# Side-chain swaps in a minibinder against a Myb/SANT-like protein

The target is a Myb/SANT-like domain-containing protein from the grass family, Poaceae: MEKDRQERSGKKGLSPKKGSSPRKGRKNRANWTNGQTSFLVSMMKDYADAAKYRGQNGWTKEGWNNMVTCLNAKYDGANFTVQQLKDREQRLKKDHSSVKAVVSKSGFGWNPEKGVPTAPDEKWEELPPTLQKWRYKSFPYYDDLYEIYEAP

The starting design is a 90-residue minibinder: MSEEVEKLYELFKDIFNKTDDSKKMLKEANKAVEKIAKKHKLSKKYTKRPKRDVKVYVELKKIGELDDDDKRVITIAIAEIIVEIIKEQQ

This is the structural model for those sequences.
Amino acid sequence: MEKDRQERSGKKGLSPKKGSSPRKGRKNRANWTNGQTSFLVSMMKDYADAAKYRGQNGWTKEGWNNMVTCLNAKYDGANFTVQQLKDREQRLKKDHSSVKAVVSKSGFGWNPEKGVPTAPDEKWEELPPTLQKWRYKSFPYYDDLYEIYEAP
Amino acid sequence: MSEEVEKLYELFKDIFNKTDDSKKMLKEANKAVEKIAKKHKLSKKYTKRPKRDVKVYVELKKIGELDDDDKRVITIAIAEIIVEIIKEQQ
């Protein structure tokens, strides 16, 4: 059964057995570093007002292509796809909406330096569990994403 | 993280990883909170705050909204509040 083992010169993708790295994780939320996410958010912020890169219903094809190119150039070997950026942006948008729901409630403030909502214990306890998660973790992208998603 | 917090962190991490059944997970974690409280002669009212954090963990996992970072930070919070209560009430 090894006859197909004969490499056809320049054979990308043929028998990619050595392509299996010890890290089997897909490039999902767990595989994005904070630096990579911050860079994505910075590009989104830089491009937010450019009609070439952002249309009425989100980022244009050219916008996504430019962002994925820049991200992969900065982080050699990362090999993100446009779909992976779209998935990450969808998660950022979801998390932003969740944090906004918390900080918009009576009794809640926002600490921009720590990237966390602030409130007395009893206010937190009134929230559903999905919103209470922000009691335990920061969302440092909130202010930048607010400029992107909530600006006129 | 203190040695006490680390020991409780590992205890709750193991409980949370042992099963995907939300009801069993909640039951076992709450039982662990109660056992620790009884060991340290704490009245049942002091179990309320740790059990609240346990419930947040379990509900987030049940609906698929608990990533690896969420697991870590909430489990640490459970361990920390238990140690804090023990120190303040002892």

The site centers on a largely helical stretch of the target from E125 to K137. The binder's helix 3 lies against target E125, P129, Q132 and Y136, while its helix 4 meets Y136 from other positions. Binder aspartates in helix 4 and the preceding loop pair with the target's R91, K133 and K137. All structures and binding outcomes here are predictions from modeled interfaces, not measurements.

## 1. E3P and K62D

The first variant combines the binder swaps E3P and K62D, and is computed to be favorable relative to the starting design. Neither position, in helix 1 and helix 3 respectively, keeps up a contact with the target before or after. The contacts therefore do not explain the result, and neither swap can be credited alone. Both are carried forward.

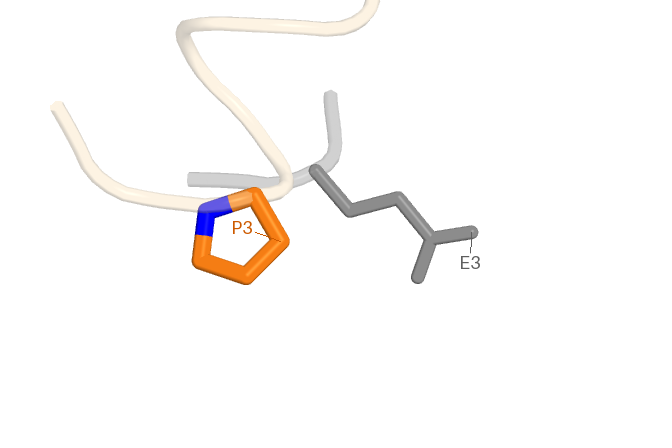
E3P, with no target residue near enough to draw; close-ups show the old side chain in gray, the new in orange and target residues in blue. These views use one predicted model apiece and draw its polar contacts as dashes; a bond that most other predictions lack is treated as absent in the text.

## 2. L60M

With L60M in helix 3, predicted affinity is lower than for the best design so far. Methionine rests against target P129 and K133 just as leucine does, and binder V73 gains contact with target K137. No lost contact accounts for the decline, though leucine's branched shape may fit this surface better than a longer, more flexible chain. Leucine stays.

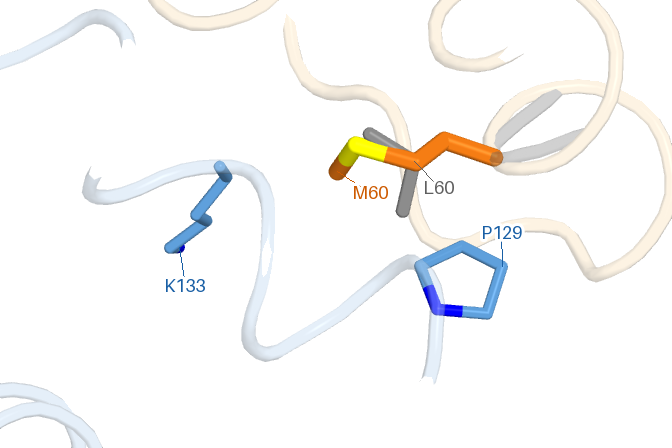
L60M beside target P129 and K133, with the old binder laid onto the new pose.

## 3. D53V

D53V, also in helix 3, brings a predicted loss. Aspartate both lies against target Y136 and hydrogen-bonds to it, whereas valine offers only nonpolar contact. Binder V56 and I74 also lose touch with Y136, although D70 and V73 settle against target K133 and K137 respectively. The small, acidic side chain probably helps seat the tyrosine among its binder neighbors, and it is retained.

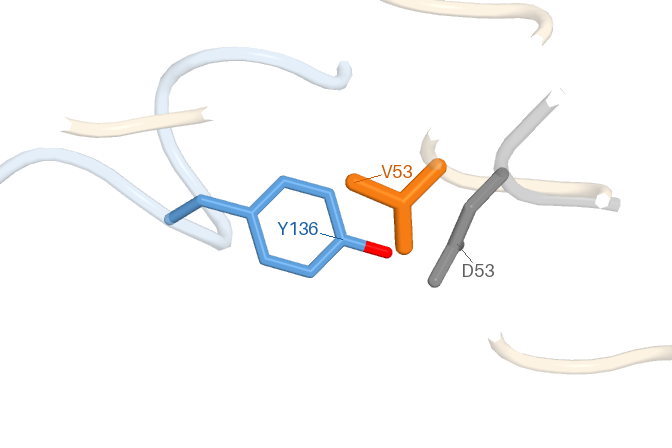
D53V next to target Y136.

## 4. D53L and I74M

Pairing D53L with I74M in helix 4 gives a large predicted loss. Leucine touches target Y136 without the hydrogen bond, and M74 gives up the contact that isoleucine makes with the same residue. Binder V56 also leaves Y136 and E65 leaves target T130, while D70 gains a salt bridge to target R91. Disrupting the tyrosine's surroundings from both helices is a plausible cause, but the swaps cannot be weighed separately. Neither is kept.

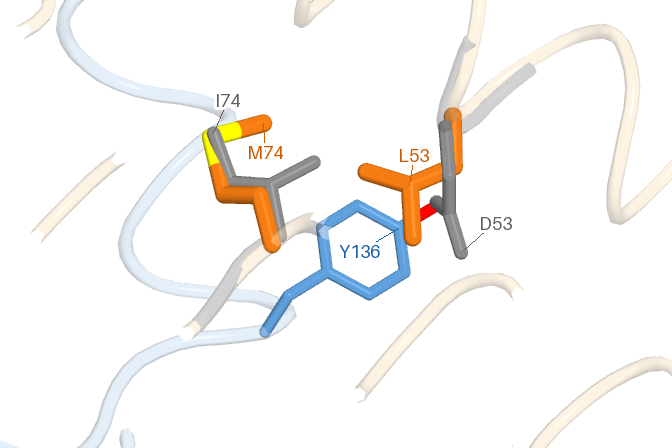
D53L and I74M around target Y136, with the old binder laid onto the new pose.

## 5. D70N

The helix 4 swap D70N is computed to be strongly unfavorable. Aspartate forms salt bridges with target K133 and K137, which asparagine only grazes. Because the two side chains are nearly the same size, the missing negative charge is the likely cause. D70 remains.

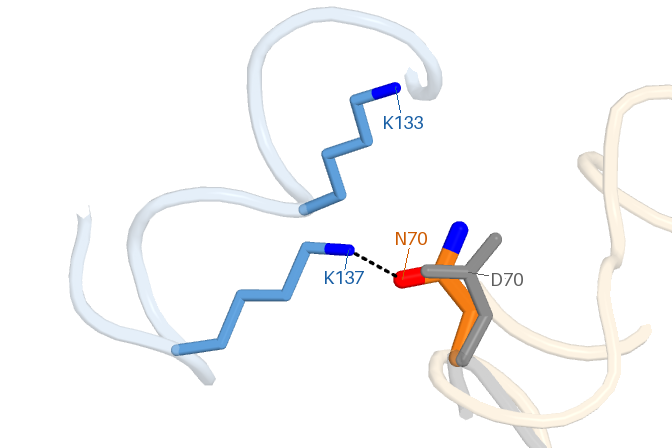
D70N near target K133 and K137, with the old binder laid onto the new pose.

## 6. R52K and E84D

R52K together with E84D yields a predicted gain. At position 52 in helix 3, lysine preserves arginine's close contact and salt bridge with target E125, but no longer puts a positive charge near target R135. Relief of that repulsion may help. Position 84 in helix 4 stays clear of the target in either form, though its contribution cannot be excluded. This variant becomes the best design so far.

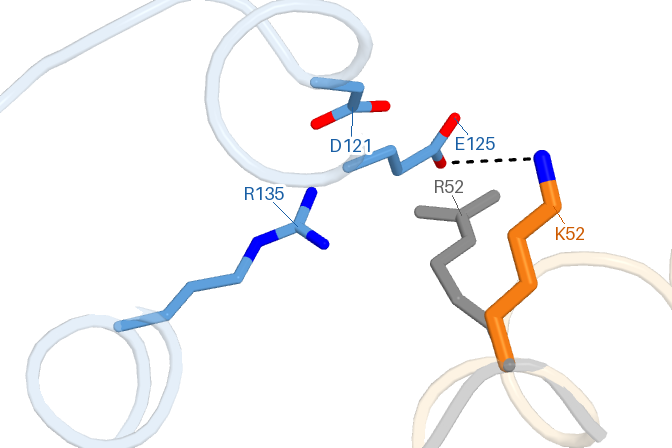
R52K among target D121, E125 and R135.

## 7. L60Y and E65L

Predicted affinity is far lower with L60Y and E65L. In the best design so far, L60 nestles against target P129, T130 and K133. E65, in the loop after helix 3, forms a salt bridge with target K94, touches T130 and makes a backbone hydrogen bond to K133. The variant cannot be placed reliably on the target, so its contacts are unknown. A bulky tyrosine may crowd the site, and leucine cannot pair with K94. Both swaps are dropped.

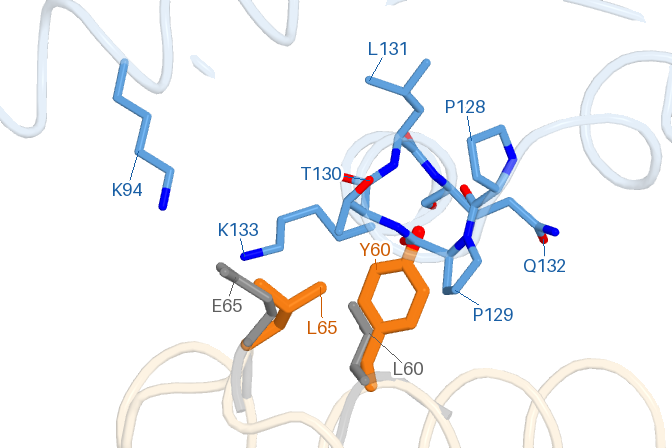
E65L and L60Y near target K94 and P128 through K133, with the variant laid onto the earlier design's pose.

## 8. V73M

V73M in helix 4 leaves predicted affinity essentially unchanged. Valine only brushes target Y136 and K137, while the longer methionine lies against K137. Added contact with a flexible lysine apparently counts for little here, and valine is kept.

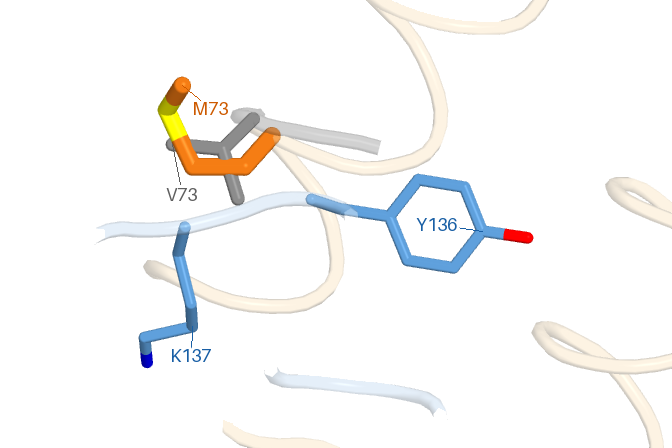
V73M alongside target Y136 and K137.

## 9. L60I and A77H

The combination of L60I and A77H is computed to be very unfavorable. Beforehand, L60 contacts target P129, T130 and K133, and A77 in helix 4 sits against target Y136; afterward, the model finds no dependable binding arrangement. Isoleucine branches closer to the backbone than leucine, and histidine needs much more room than alanine, so either could spoil the fit. Neither goes forward.

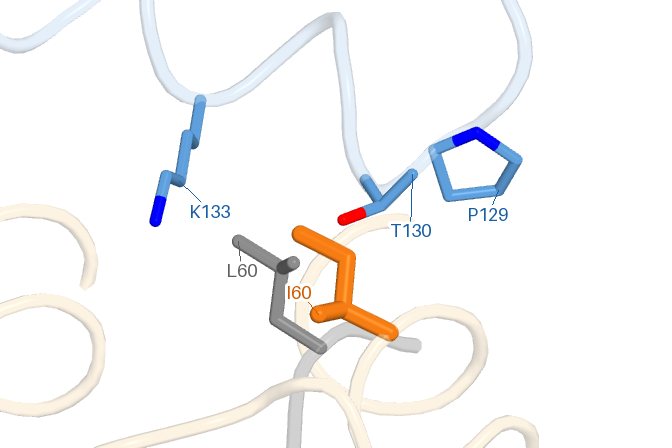
L60I beside target P129, T130 and K133.

## 10. R49N and A77L

A large predicted loss follows R49N with A77L. Binder R49, in helix 3, forms a salt bridge with target D121 and lies against target R135 despite their like charges; asparagine loses this hold. L77 reaches beyond Y136 to target P129 and Q132, but the binder changes position. K52 parts from target E125 and D53 no longer rests on Y136, although D67 gains a salt bridge to K137. The larger leucine may displace a binder that has also lost an anchor. Both swaps are discarded.

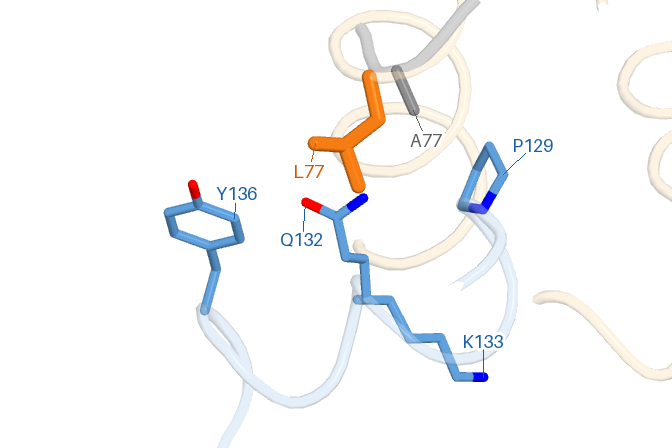
A77L with target P129, Q132, K133 and Y136, the old binder laid onto the new pose.

## 11. L60Q and E65Y

With L60Q and E65Y, predicted affinity is much lower. No trustworthy placement emerges, so the new contacts cannot be read. Glutamine puts a polar group where leucine meets target P129, T130 and K133, and tyrosine lacks the charge that E65 offers target K94. Either could contribute, and the variant is set aside.

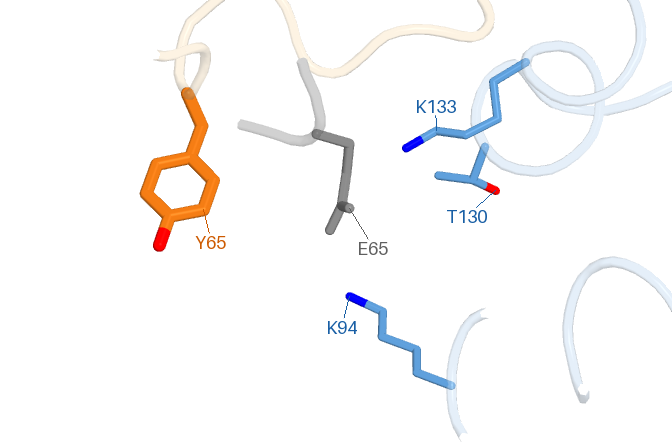
E65Y near target K94, T130 and K133, with the variant laid onto the earlier design's pose.

## 12. E59Q and D69A

E59Q and D69A together are computed to be about neutral. In helix 3, glutamine lies against target P129 as glutamate does. In helix 4, alanine gives up the salt bridge from D69 to target K137. The swaps may each matter little, or they may cancel. The best design so far is unchanged.

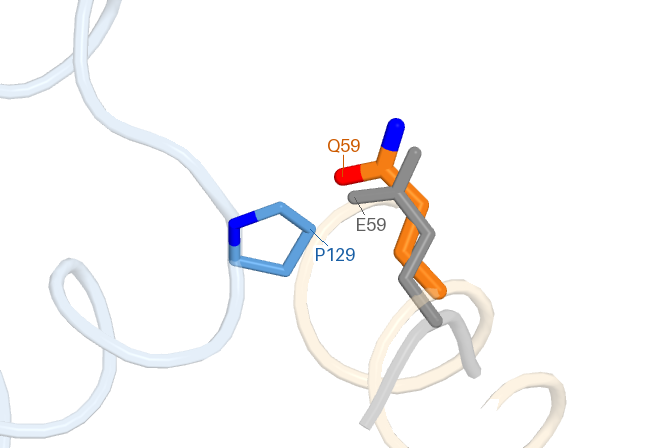
E59Q next to target P129.

## 13. E59Q

On its own, E59Q produces a predicted gain. Contact with target P129 persists, and a neutral amide may suit that nonpolar ring better than a carboxylate. Elsewhere, binder D70 adds a salt bridge to target R91 and I81 reaches Y136, while E65 loses its backbone hydrogen bond to K133. Comparison with variant 12 suggests that D69A offsets the benefit there. E59Q joins the best design so far.

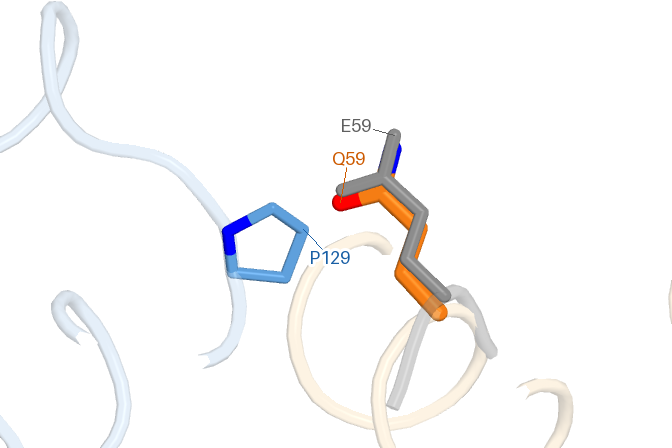
E59Q against target P129.

## 14. D53H

D53H is computed to be unfavorable. Histidine keeps the hydrogen bond and close contact with target Y136 and also touches R135, which binder R49 now leaves. Binder D69 loses its salt bridge to K137, although V73 meets Y136 and E65 regains its backbone bond to K133. A hydrogen bond alone thus seems insufficient: aspartate's size or charge probably matters too, in keeping with the valine and leucine variants. D53 stays.

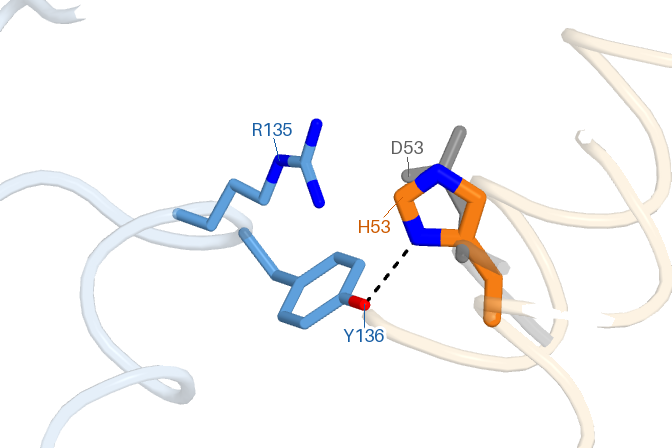
D53H beside target R135 and Y136.

## 15. R49Y

Predicted affinity is lower with R49Y. Tyrosine reproduces neither the salt bridge to target D121 nor the contact with R135, and the binder sits differently. Its D70, V73 and I81 lose their contacts with R91, K137 and Y136 respectively, while the E65 backbone bond to K133 returns. As in variant 10, replacing R49 accompanies a displaced binder, suggesting that the arginine anchors this edge. It is retained.

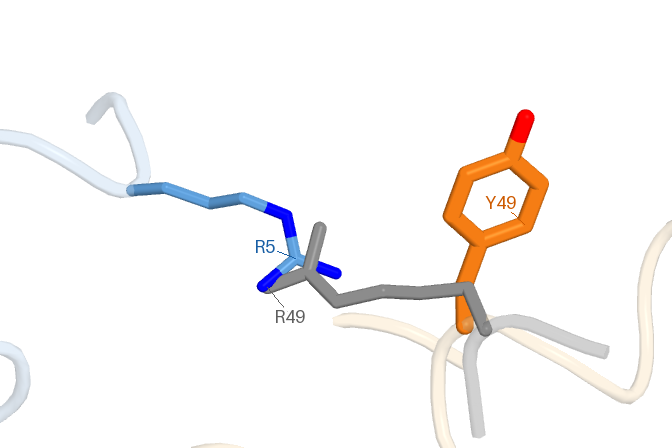
R49Y with target R5, the old binder laid onto the new pose.

## 16. E65V and D70E

E65V with D70E makes no appreciable difference to predicted affinity. Valine abandons the salt bridge to target K94 and the contact with T130. E70 preserves the salt bridges to R91, K133 and K137 and also lies along K137, which binder D69 releases. Unlike asparagine, glutamate keeps the charge, which probably explains its acceptance. E65 appears replaceable here, pointing tentatively to position 60 in variants 7 and 11. Neither swap is adopted.

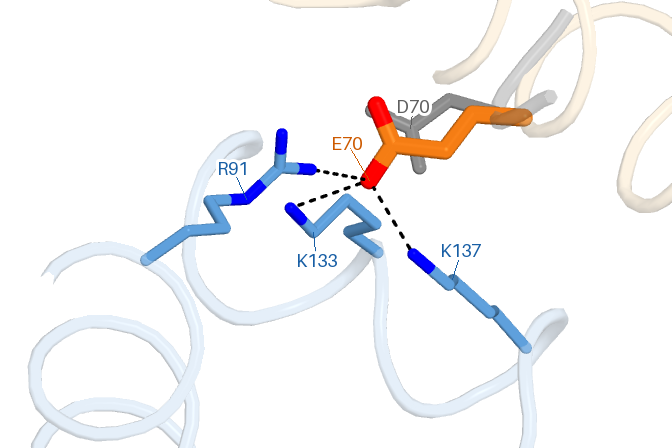
D70E among target R91, K133 and K137.

## 17. K52E and D70E

For K52E with D70E, predicted affinity is about the same. Position 52 trades its salt bridge with target E125 for a like-charge encounter, and the binder moves. E70 holds the salt bridges to R91, K133 and K137 and presses against both lysines; binder D69 lets go of K137, and E65 recovers its backbone bond to K133. Either the E125 pairing matters little or these changes compensate for it. The swaps are not kept.

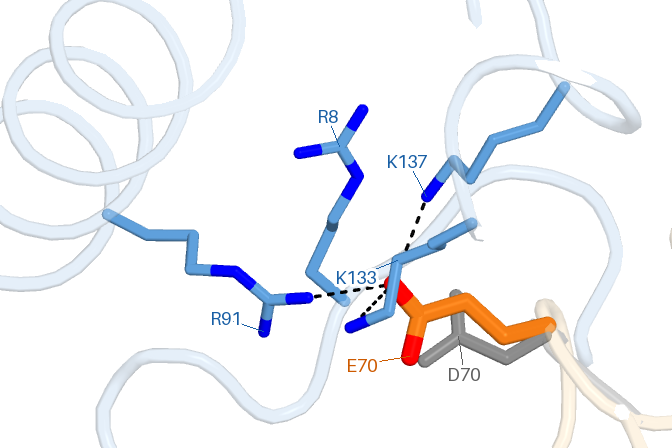
D70E with target R8, R91, K133 and K137, the old binder laid onto the new pose.

## What the target asks of a binder

The best design overall is variant 13, carrying E3P, R52K, E59Q, K62D and E84D. Its interface is modeled with confidence, and its predicted affinity is far higher than that of the starting design.

Its sequence is: MSPEVEKLYELFKDIFNKTDDSKKMLKEANKAVEKIAKKHKLSKKYTKRPKKDVKVYVQLKDIGELDDDDKRVITIAIAEIIVDIIKEQQ

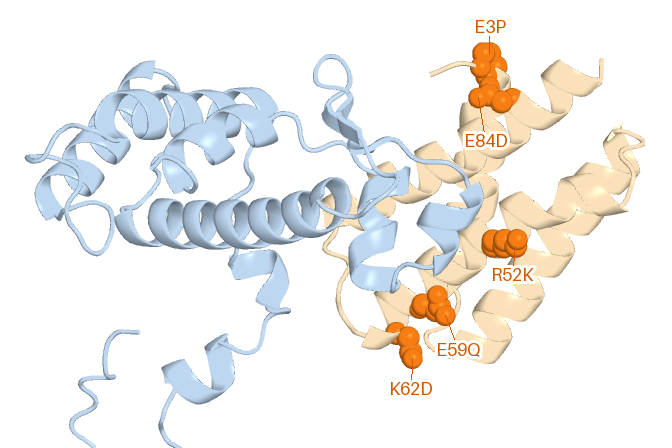
The final complex, with the target in pale blue, the binder in pale orange and side chains that differ from the start as orange spheres.

The predictions favor a close fit around target Y136, with aspartate at binder position 53 and nonpolar contacts from V56, I74, A77 and I81. Near target P129, they favor leucine at 60 and glutamine at 59. The target's basic patch of R91, K133 and K137 calls for a negative charge at binder position 70, either aspartate or apparently glutamate, supported by D67 and D69. Arginine at 49 is preferred opposite target D121. Lysine at 52 suits target E125, though that pairing and the one between binder E65 and target K94 seem less essential.

The predictions argue against neutralizing position 70 or replacing R49, D53 or L60. Larger residues at 77 also warrant caution, although they appear only alongside other swaps. Extra contact alone, as at position 73, need not bring a predicted gain.